# Mutating a minibinder against a Staphylococcus phage tail protein

The starting design was a helical minibinder of 87 residues, directed at a Staphylococcus phage tail protein, or possibly one domain of it.

Target sequence: MVSVLVDNNEVVLHFGLGELMALDRDLGFEVKKVKLGSGLGFLVPKLEEGDVVGLAIMLKAATSRQPYPLKTEAQLESALVYAHETYGSFEAFGKVVIEEMGKHVLTQDLIKKHQKD

Starting binder sequence: MSPIERLERRFERAKTKDEKIEVILAALRLLRAAKGDPALRSALIEFILEKAGKFYDDEELLDEFLRRFDAEEARLDREEERRRAAA

The two are predicted to dock like this:
Amino acid sequence: MVSVLVDNNEVVLHFGLGELMALDRDLGFEVKKVKLGSGLGFLVPKLEEGDVVGLAIMLKAATSRQPYPLKTEAQLESALVYAHETYGSFEAFGKVVIEEMGKHVLTQDLIKKHQKD
Amino acid sequence: MSPIERLERRFERAKTKDEKIEVILAALRLLRAAKGDPALRSALIEFILEKAGKFYDDEELLDEFLRRFDAEEARLDREEERRRAAA
Repeated sequence: MVSVLVDNNEVVLHFGLGELMALDRDLGFEVKKVKLGSGLGFLVPKLEEGDVVGLAIMLKAATSRQPYPLKTEAQLESALVYAHETYGSFEAFGKVVIEEMGKHVLTQDLIKKHQKD
Repeated sequence: MSPIERLERRFERAKTKDEKIEVILAALRLLRAAKGDPALRSALIEFILEKAGKFYDDEELLDEFLRRFDAEEARLDREEERRRAAA
């Protein structure tokens, strides 16, 4: 389980089918000719690098179906500050997120496909 | 007839939204059971993603489907934990 603390709310990151669909929608990949799940392929290299913009996009998608979704720049910035303090670096946080995705049936195989290419 | 062909036929023949959701849940169950078969796993993932994409235009149906999909995934996780504990 991976979570962040924002505005005194513990917000759990979820990596299921609905979050994959939210990611694709946010990135504009829901267009007919882009396969569902393609957003993850865009995201994985950015998570591995600790790219702050990529981490923010991930946080929006992973919290999109939680009771306290992270939507605003202020919320996302607060979550990123928390993550940096908790894990020591954005790269370390990105790797923890990828490990957590590897525990889920759909993202597990999709993660492996994009990490080697 | 392959597992994917059976799922495709069930989905095509399903007359209600509930029945279509159940076919996708069946694919999830098969995916969980298909350890060590990368080709079958890949085909099942593509099936699930393709059929889920058909729900984008009906927000109420999509919400119901995702709720049931998440619940089934959680149920399967609990079954696996019980199986390991009983070993």

All structures here were computed, and every reported effect reflects a model's assessment of the interface rather than a measurement.

The binder lay against the target mainly through helices 3 and 4. Its Ala52, Phe65, Leu66 and Phe69 gathered around the target's Leu17, while its Ala52, Tyr56 and Leu62 met the target's Met21. Binder Leu49 rested on target Leu36, Ile45 and Phe69 on target Leu106, and Leu31 of helix 2 on target Val105. Salt bridges joined binder Arg41, Glu46 and Asp70 to target Asp109, Lys35 and Arg65, respectively.

Each variant was made from the best design so far, called the parent, and compared with it. A variant replaced the parent only if it improved on it.

## E46T/D70A

The paired mutations E46T/D70A were predicted to be damaging. On helix 3, threonine still touched the target's Lys35 but could not form glutamate's salt bridge. On helix 4, alanine gave up the bridge to the target's Arg65 and made no steady contact. Losing these charge pairs probably explained the decline, though the share of each was unknown.

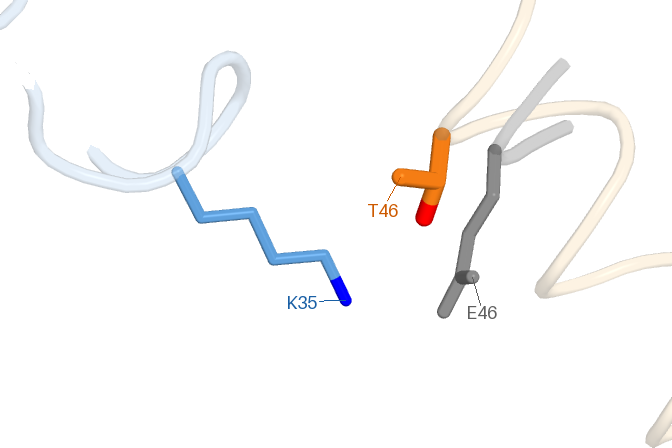
E46T beside Lys35, with the old side chain in gray, the new one in orange and the target in blue. Throughout, dashed lines are the polar contacts of just the one model drawn; a bond that most other predictions lack is treated as absent in the text.

## F65L

F65L, on helix 4, was predicted to be advantageous and became the parent. Phenylalanine had leaned on the target's Leu17, whereas leucine had no steady partner, and binder Ile48 now reached Leu17. Removing the ring may have let the helices settle better around this residue. The gain came even though binder Asp70 ended up near the like-charged Glu19 of the target.

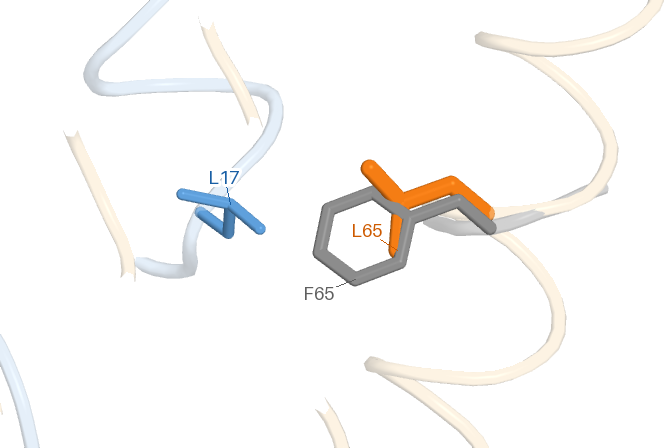
F65L and the target's Leu17.

## F69L

The prediction for F69L, also on helix 4, was damaging. Phenylalanine had spanned the target's Leu17 and Leu106, but leucine reached only Leu17. Binder Ile48 shifted from Leu17 to Leu106, and Ala52 lost Leu17. A new salt bridge from binder Asp57 to target Lys32 apparently did not compensate for the rearranged hydrophobic center.

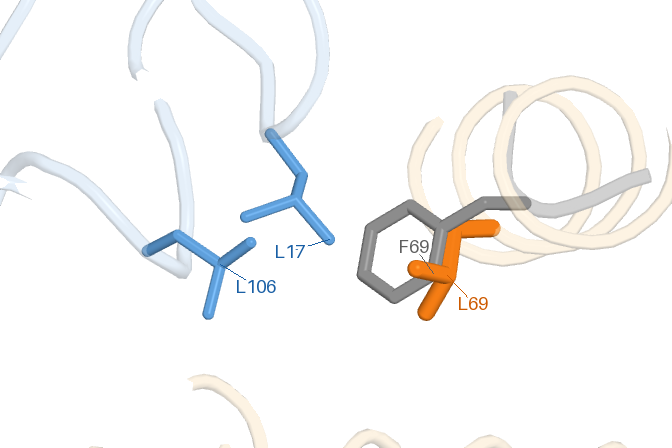
F69L with target residues Leu17 and Leu106.

## F69V

F69V was predicted to be tolerated, leaving the parent in place. Valine also kept the target's Leu17 and lost Leu106, so that loss alone could not explain the leucine result. Here binder Glu73 gained a hydrogen bond to the backbone of Leu17, which may have offset the smaller side chain.

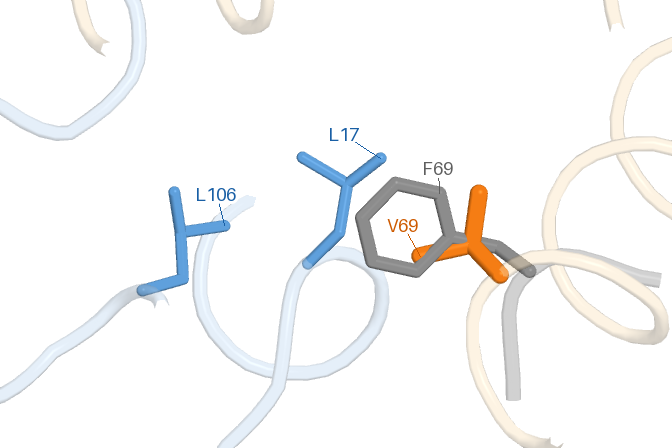
F69V with target residues Leu17 and Leu106.

## L66Q/F69W

Combining L66Q/F69W on helix 4 was predicted to be severely damaging. Glutamine retained leucine's contacts with the target's Leu17, Gly18 and Arg65 and added a hydrogen bond to the Gly18 backbone. Tryptophan still spanned Leu17 and Leu106, although binder Ile48 and Ala52 lost their respective contacts with target Leu17 and Met21. These changes hardly explained so large a drop. A partly buried amide or an oversized ring could each have contributed.

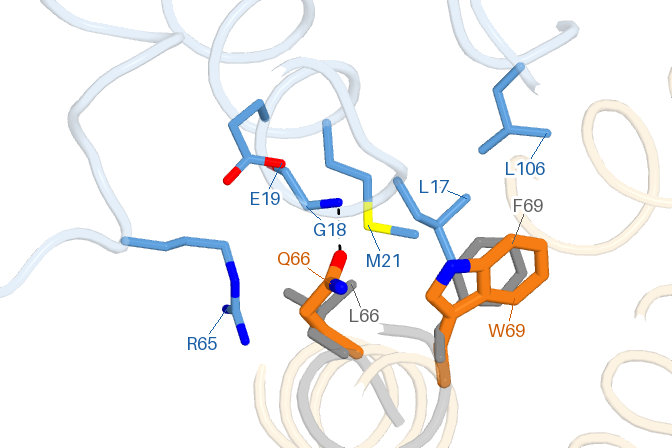
L66Q/F69W among target residues including Leu17, Gly18, Arg65 and Leu106.

## L31M/E46Q

L31M/E46Q made no clear difference and was predicted to be tolerated. Methionine took over leucine's contact with the target's Val105. Binder Glu46 only grazed the target's Leu36 in this parent, whereas glutamine lay against Lys35 and hydrogen-bonded to the Leu36 backbone. Binder Ile45, meanwhile, lost target Leu106 and Leu110, so gains and losses may have balanced. Neither mutation was kept.

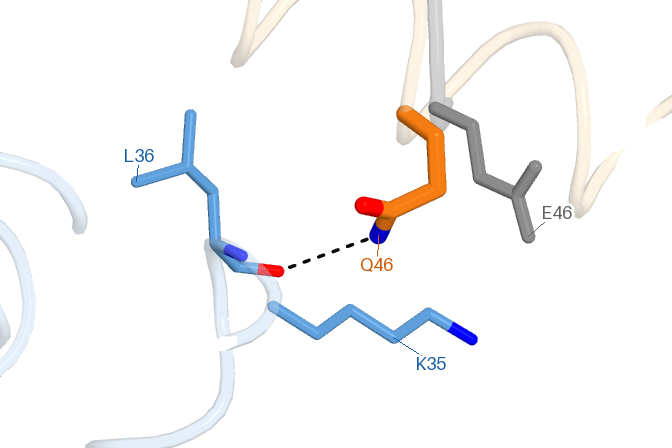
E46Q near the target's Lys35 and Leu36.

## R32A

R32A, on helix 2, was predicted to be advantageous and was carried forward with F65L. Arginine had only brushed the target's Val105, but alanine sat against it, joined by binder Leu28. Binder Glu73 and Asp77 gained hydrogen bonds to the target's Leu106 backbone and His104, respectively, while some hydrophobic contacts of helix 3 faded. Trimming a long, charged side chain plausibly allowed a closer fit against this target loop.

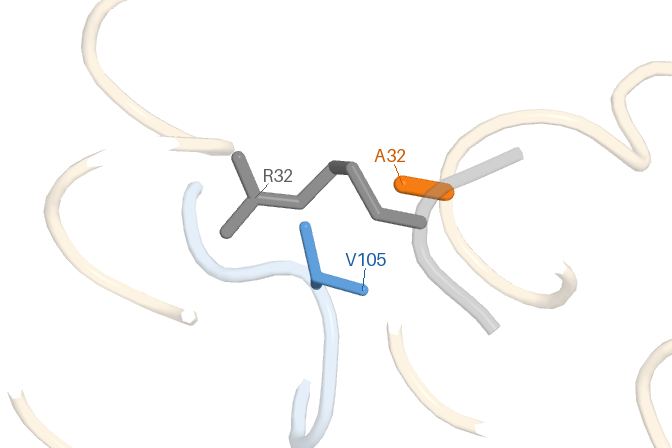
R32A beside the target's Val105.

## R41E

Reversing a charge on helix 3 with R41E was predicted to be damaging. Arginine had formed a salt bridge with the target's Asp109 and a hydrogen bond with its Gln108. Glutamate lost both and placed a negative charge next to Asp109, probably turning attraction into repulsion.

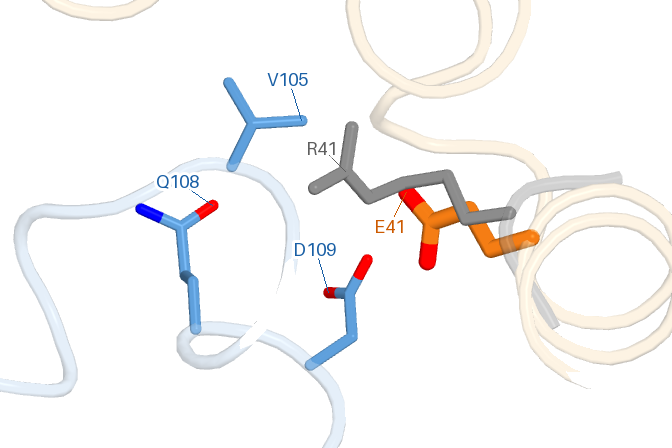
R41E with target residues Val105, Gln108 and Asp109.

## L66E

For L66E, the predicted effect was severely damaging. Glutamate gained a salt bridge with the target's Arg65 but abandoned Leu17, and the hydrogen bond from binder Asp77 to target His104 disappeared. A carboxylate is costly to strip of water, and the new bridge probably could not repay that cost along with the lost hydrophobic contact.

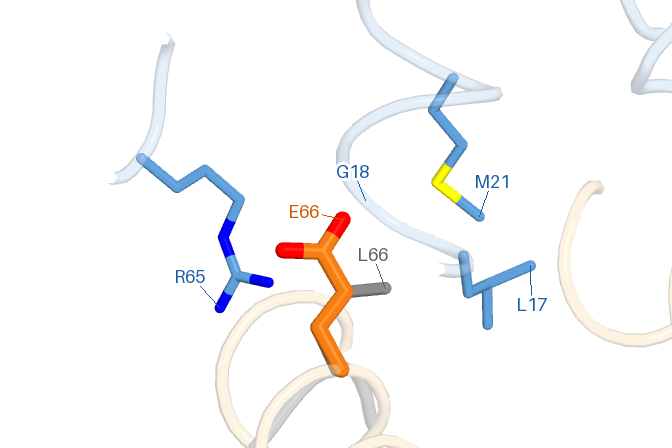
L66E amid the target's Leu17, Gly18, Met21 and Arg65.

## I48M

I48M, on helix 3, was predicted to be tolerated but brought no gain and was not retained. Isoleucine had skimmed the target's Leu106, and the more flexible methionine made only glancing contact with Leu17 and Leu106. One loosely engaged hydrophobic side chain seemed about as good as the other.

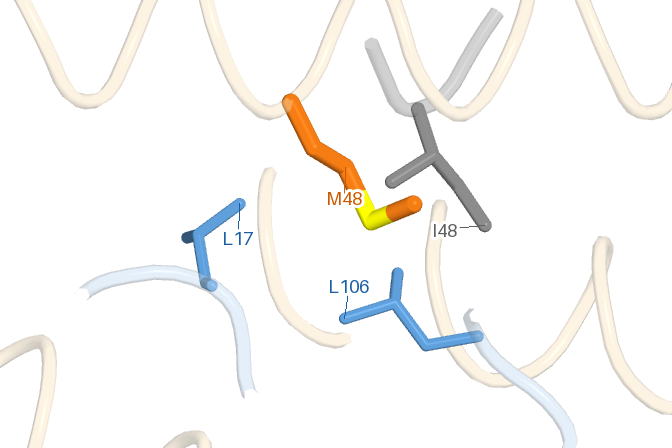
I48M near the target's Leu17 and Leu106.

## V23I

The conservative mutation V23I was likewise predicted to be tolerated, and the parent stood. Neither side chain at this helix 2 position made steady contact with the target, so the extra carbon presumably had little to act on.

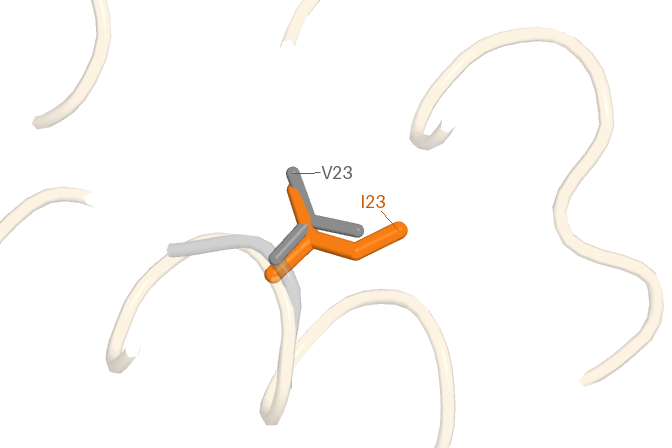
V23I, with no target residue close enough to be drawn.

## I45H

I45H was predicted to be damaging. Isoleucine on helix 3 had rested against the target's Asp109 and Leu110. Histidine kept both contacts and added a hydrogen bond to the backbone of target Leu106, so the contacts offered no clear explanation. A flat, polar ring may simply have suited the site less well than a branched hydrocarbon.

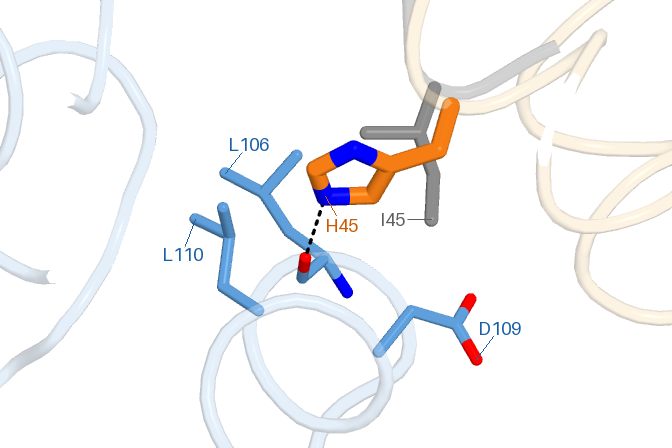
I45H with target residues Leu106, Asp109 and Leu110.

## E46A

Shortening a helix 3 side chain with E46A was predicted to be damaging. Both glutamate and alanine were at the very edge of contact with the target's Lys35, leaving the cause uncertain. Glutamate may have provided longer-range attraction, although neutral glutamine had been tolerated alongside L31M. Binder Ile45 also lost target Asp109 and Leu110, hinting at a shifted helix.

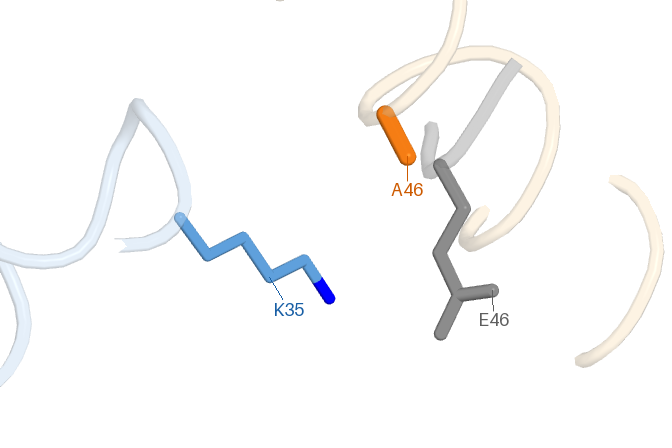
E46A and the target's Lys35.

## L49F/Y56E

The helix 3 pair L49F/Y56E was predicted to be advantageous, and both mutations entered the parent. Leucine had touched only the target's Leu36, whereas phenylalanine reached Leu17, Leu20, Met21, Leu36, Gly37 and Leu106. The ring appeared to fill a hydrophobic hollow that leucine had left partly empty.

At binder position 56, tyrosine had lain against the target's Met21, Arg25 and Glu30. Glutamate kept Met21 and formed a salt bridge with Arg25. Both changes made chemical sense, but neither was tested alone, so the credit belonged to the pair.

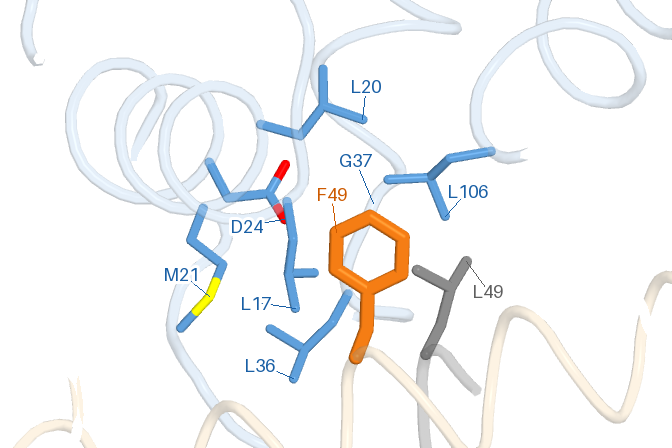
L49F among target residues including Leu17, Leu20, Met21, Leu36, Gly37 and Leu106.

## R41D/A52F

Together, R41D/A52F were predicted to be severely damaging. Aspartate lost arginine's bonds to the target's Gln108 and Asp109 and set like charges side by side, echoing R41E. Alanine had fitted against target Leu17 and Met21, while the much larger phenylalanine kept only Leu17. Crowding may have compounded the repulsion, but the two effects could not be separated.

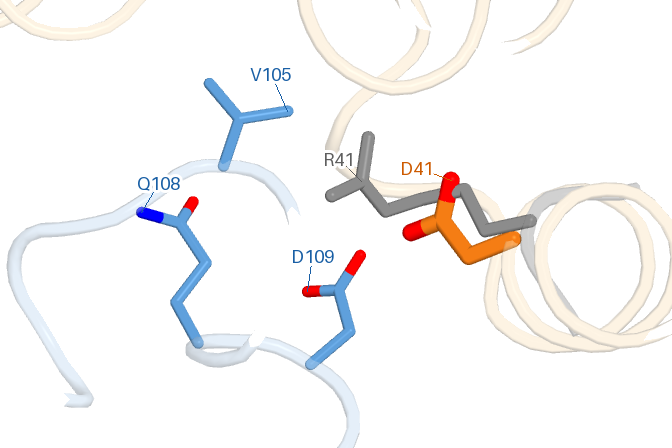
R41D with target residues Val105, Gln108 and Asp109.

## S42M

Lengthening a helix 3 side chain with S42M was predicted to be tolerated, without displacing the parent. Serine had no steady partner, and methionine merely brushed the target's Asp109, Leu110 and Lys113. Such light contact at the rim probably buried too little surface to matter.

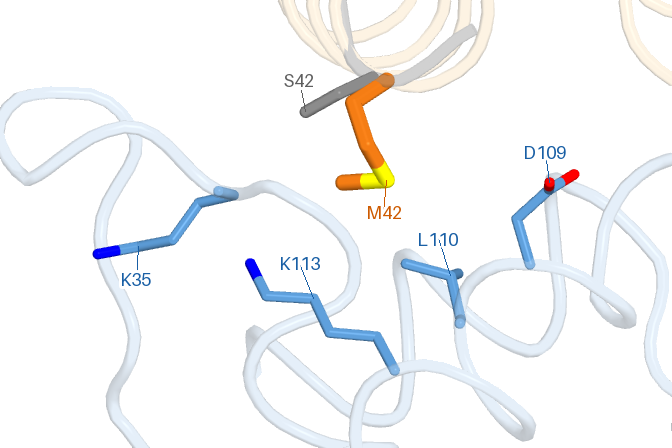
S42M near the target's Lys35, Asp109, Leu110 and Lys113.

## L66S

The model predicted L66S to be damaging. Serine kept contact with the target's Arg65 but fell short of Leu17 and Gly18, and binder Leu65 reaching Leu17 did not rescue it. Every polar replacement of binder Leu66 had now appeared in a poorer variant, suggesting that this site favored a hydrophobic side chain.

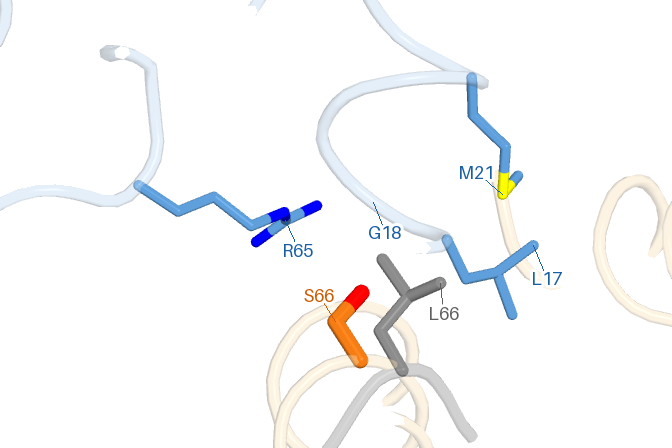
L66S amid the target's Leu17, Gly18, Met21 and Arg65.

## R41K/E46R

R41K/E46R was predicted to be damaging as well. Lysine preserved the salt bridge with the target's Asp109 but lost arginine's hydrogen bond to Gln108. Binder Glu46 bridged to the target's Lys35 in this parent, whereas arginine, carrying the same charge as that lysine, found no steady partner. Either loss could have accounted for the result.

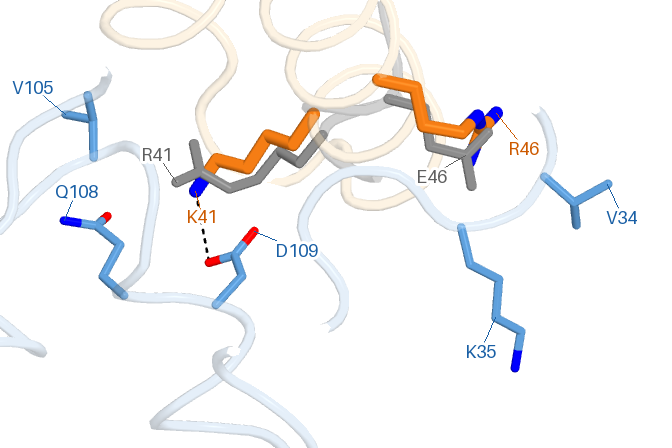
R41K/E46R with target residues including Lys35, Gln108 and Asp109.

## The overall best design

The best design carried R32A/L49F/Y56E/F65L. It was predicted to be far better than the start, and its interface was modelled with confidence.

Final binder sequence: MSPIERLERRFERAKTKDEKIEVILAALRLLAAAKGDPALRSALIEFIFEKAGKFEDDEELLDELLRRFDAEEARLDREEERRRAAA

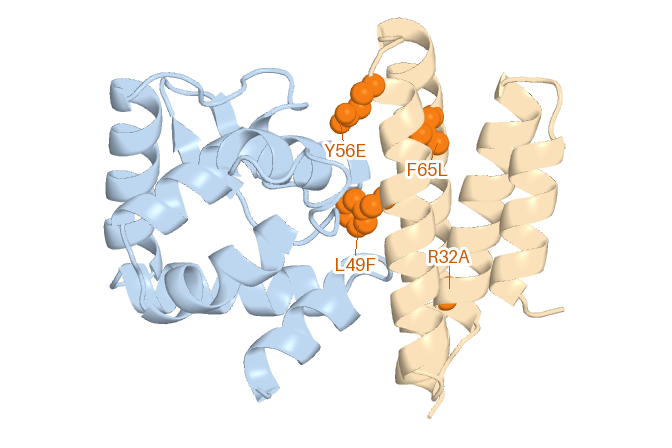
The final complex, with the target in pale blue, the binder in pale orange and the side chains that differ from the start as orange spheres.

## What the predictions favor against this target

The predictions favored hydrophobic cover for the target's Leu17, Met21, Leu36 and Leu106. The best design supplied it with binder Phe49, Leu66 and Phe69, supported by Ile48 and the small Ala52, though valine was tolerated at position 69. Smaller side chains were preferred at binder position 32, where alanine met target Val105, and at position 65, where leucine outdid phenylalanine.

Around this center, the favored arrangement matched charges: binder Arg41 with target Asp109, Glu46 with Lys35, Glu56 with Arg25, and Asp70 with Arg65. Arg41 had the clearest individual support, while Glu56 was tested only with Phe49. Binder Glu73 and Asp77 added hydrogen bonds to the target loop from His104 to Leu106.

The predictions argued against an acid facing target Asp109, polar residues at binder position 66, histidine at 45, alanine at 46 and leucine at 69. Bulkier rings at 52 and 69 were suspect, but appeared only in paired mutations. A new hydrogen bond or salt bridge was no guarantee of a predicted gain, particularly where it came at the expense of a hydrophobic side chain.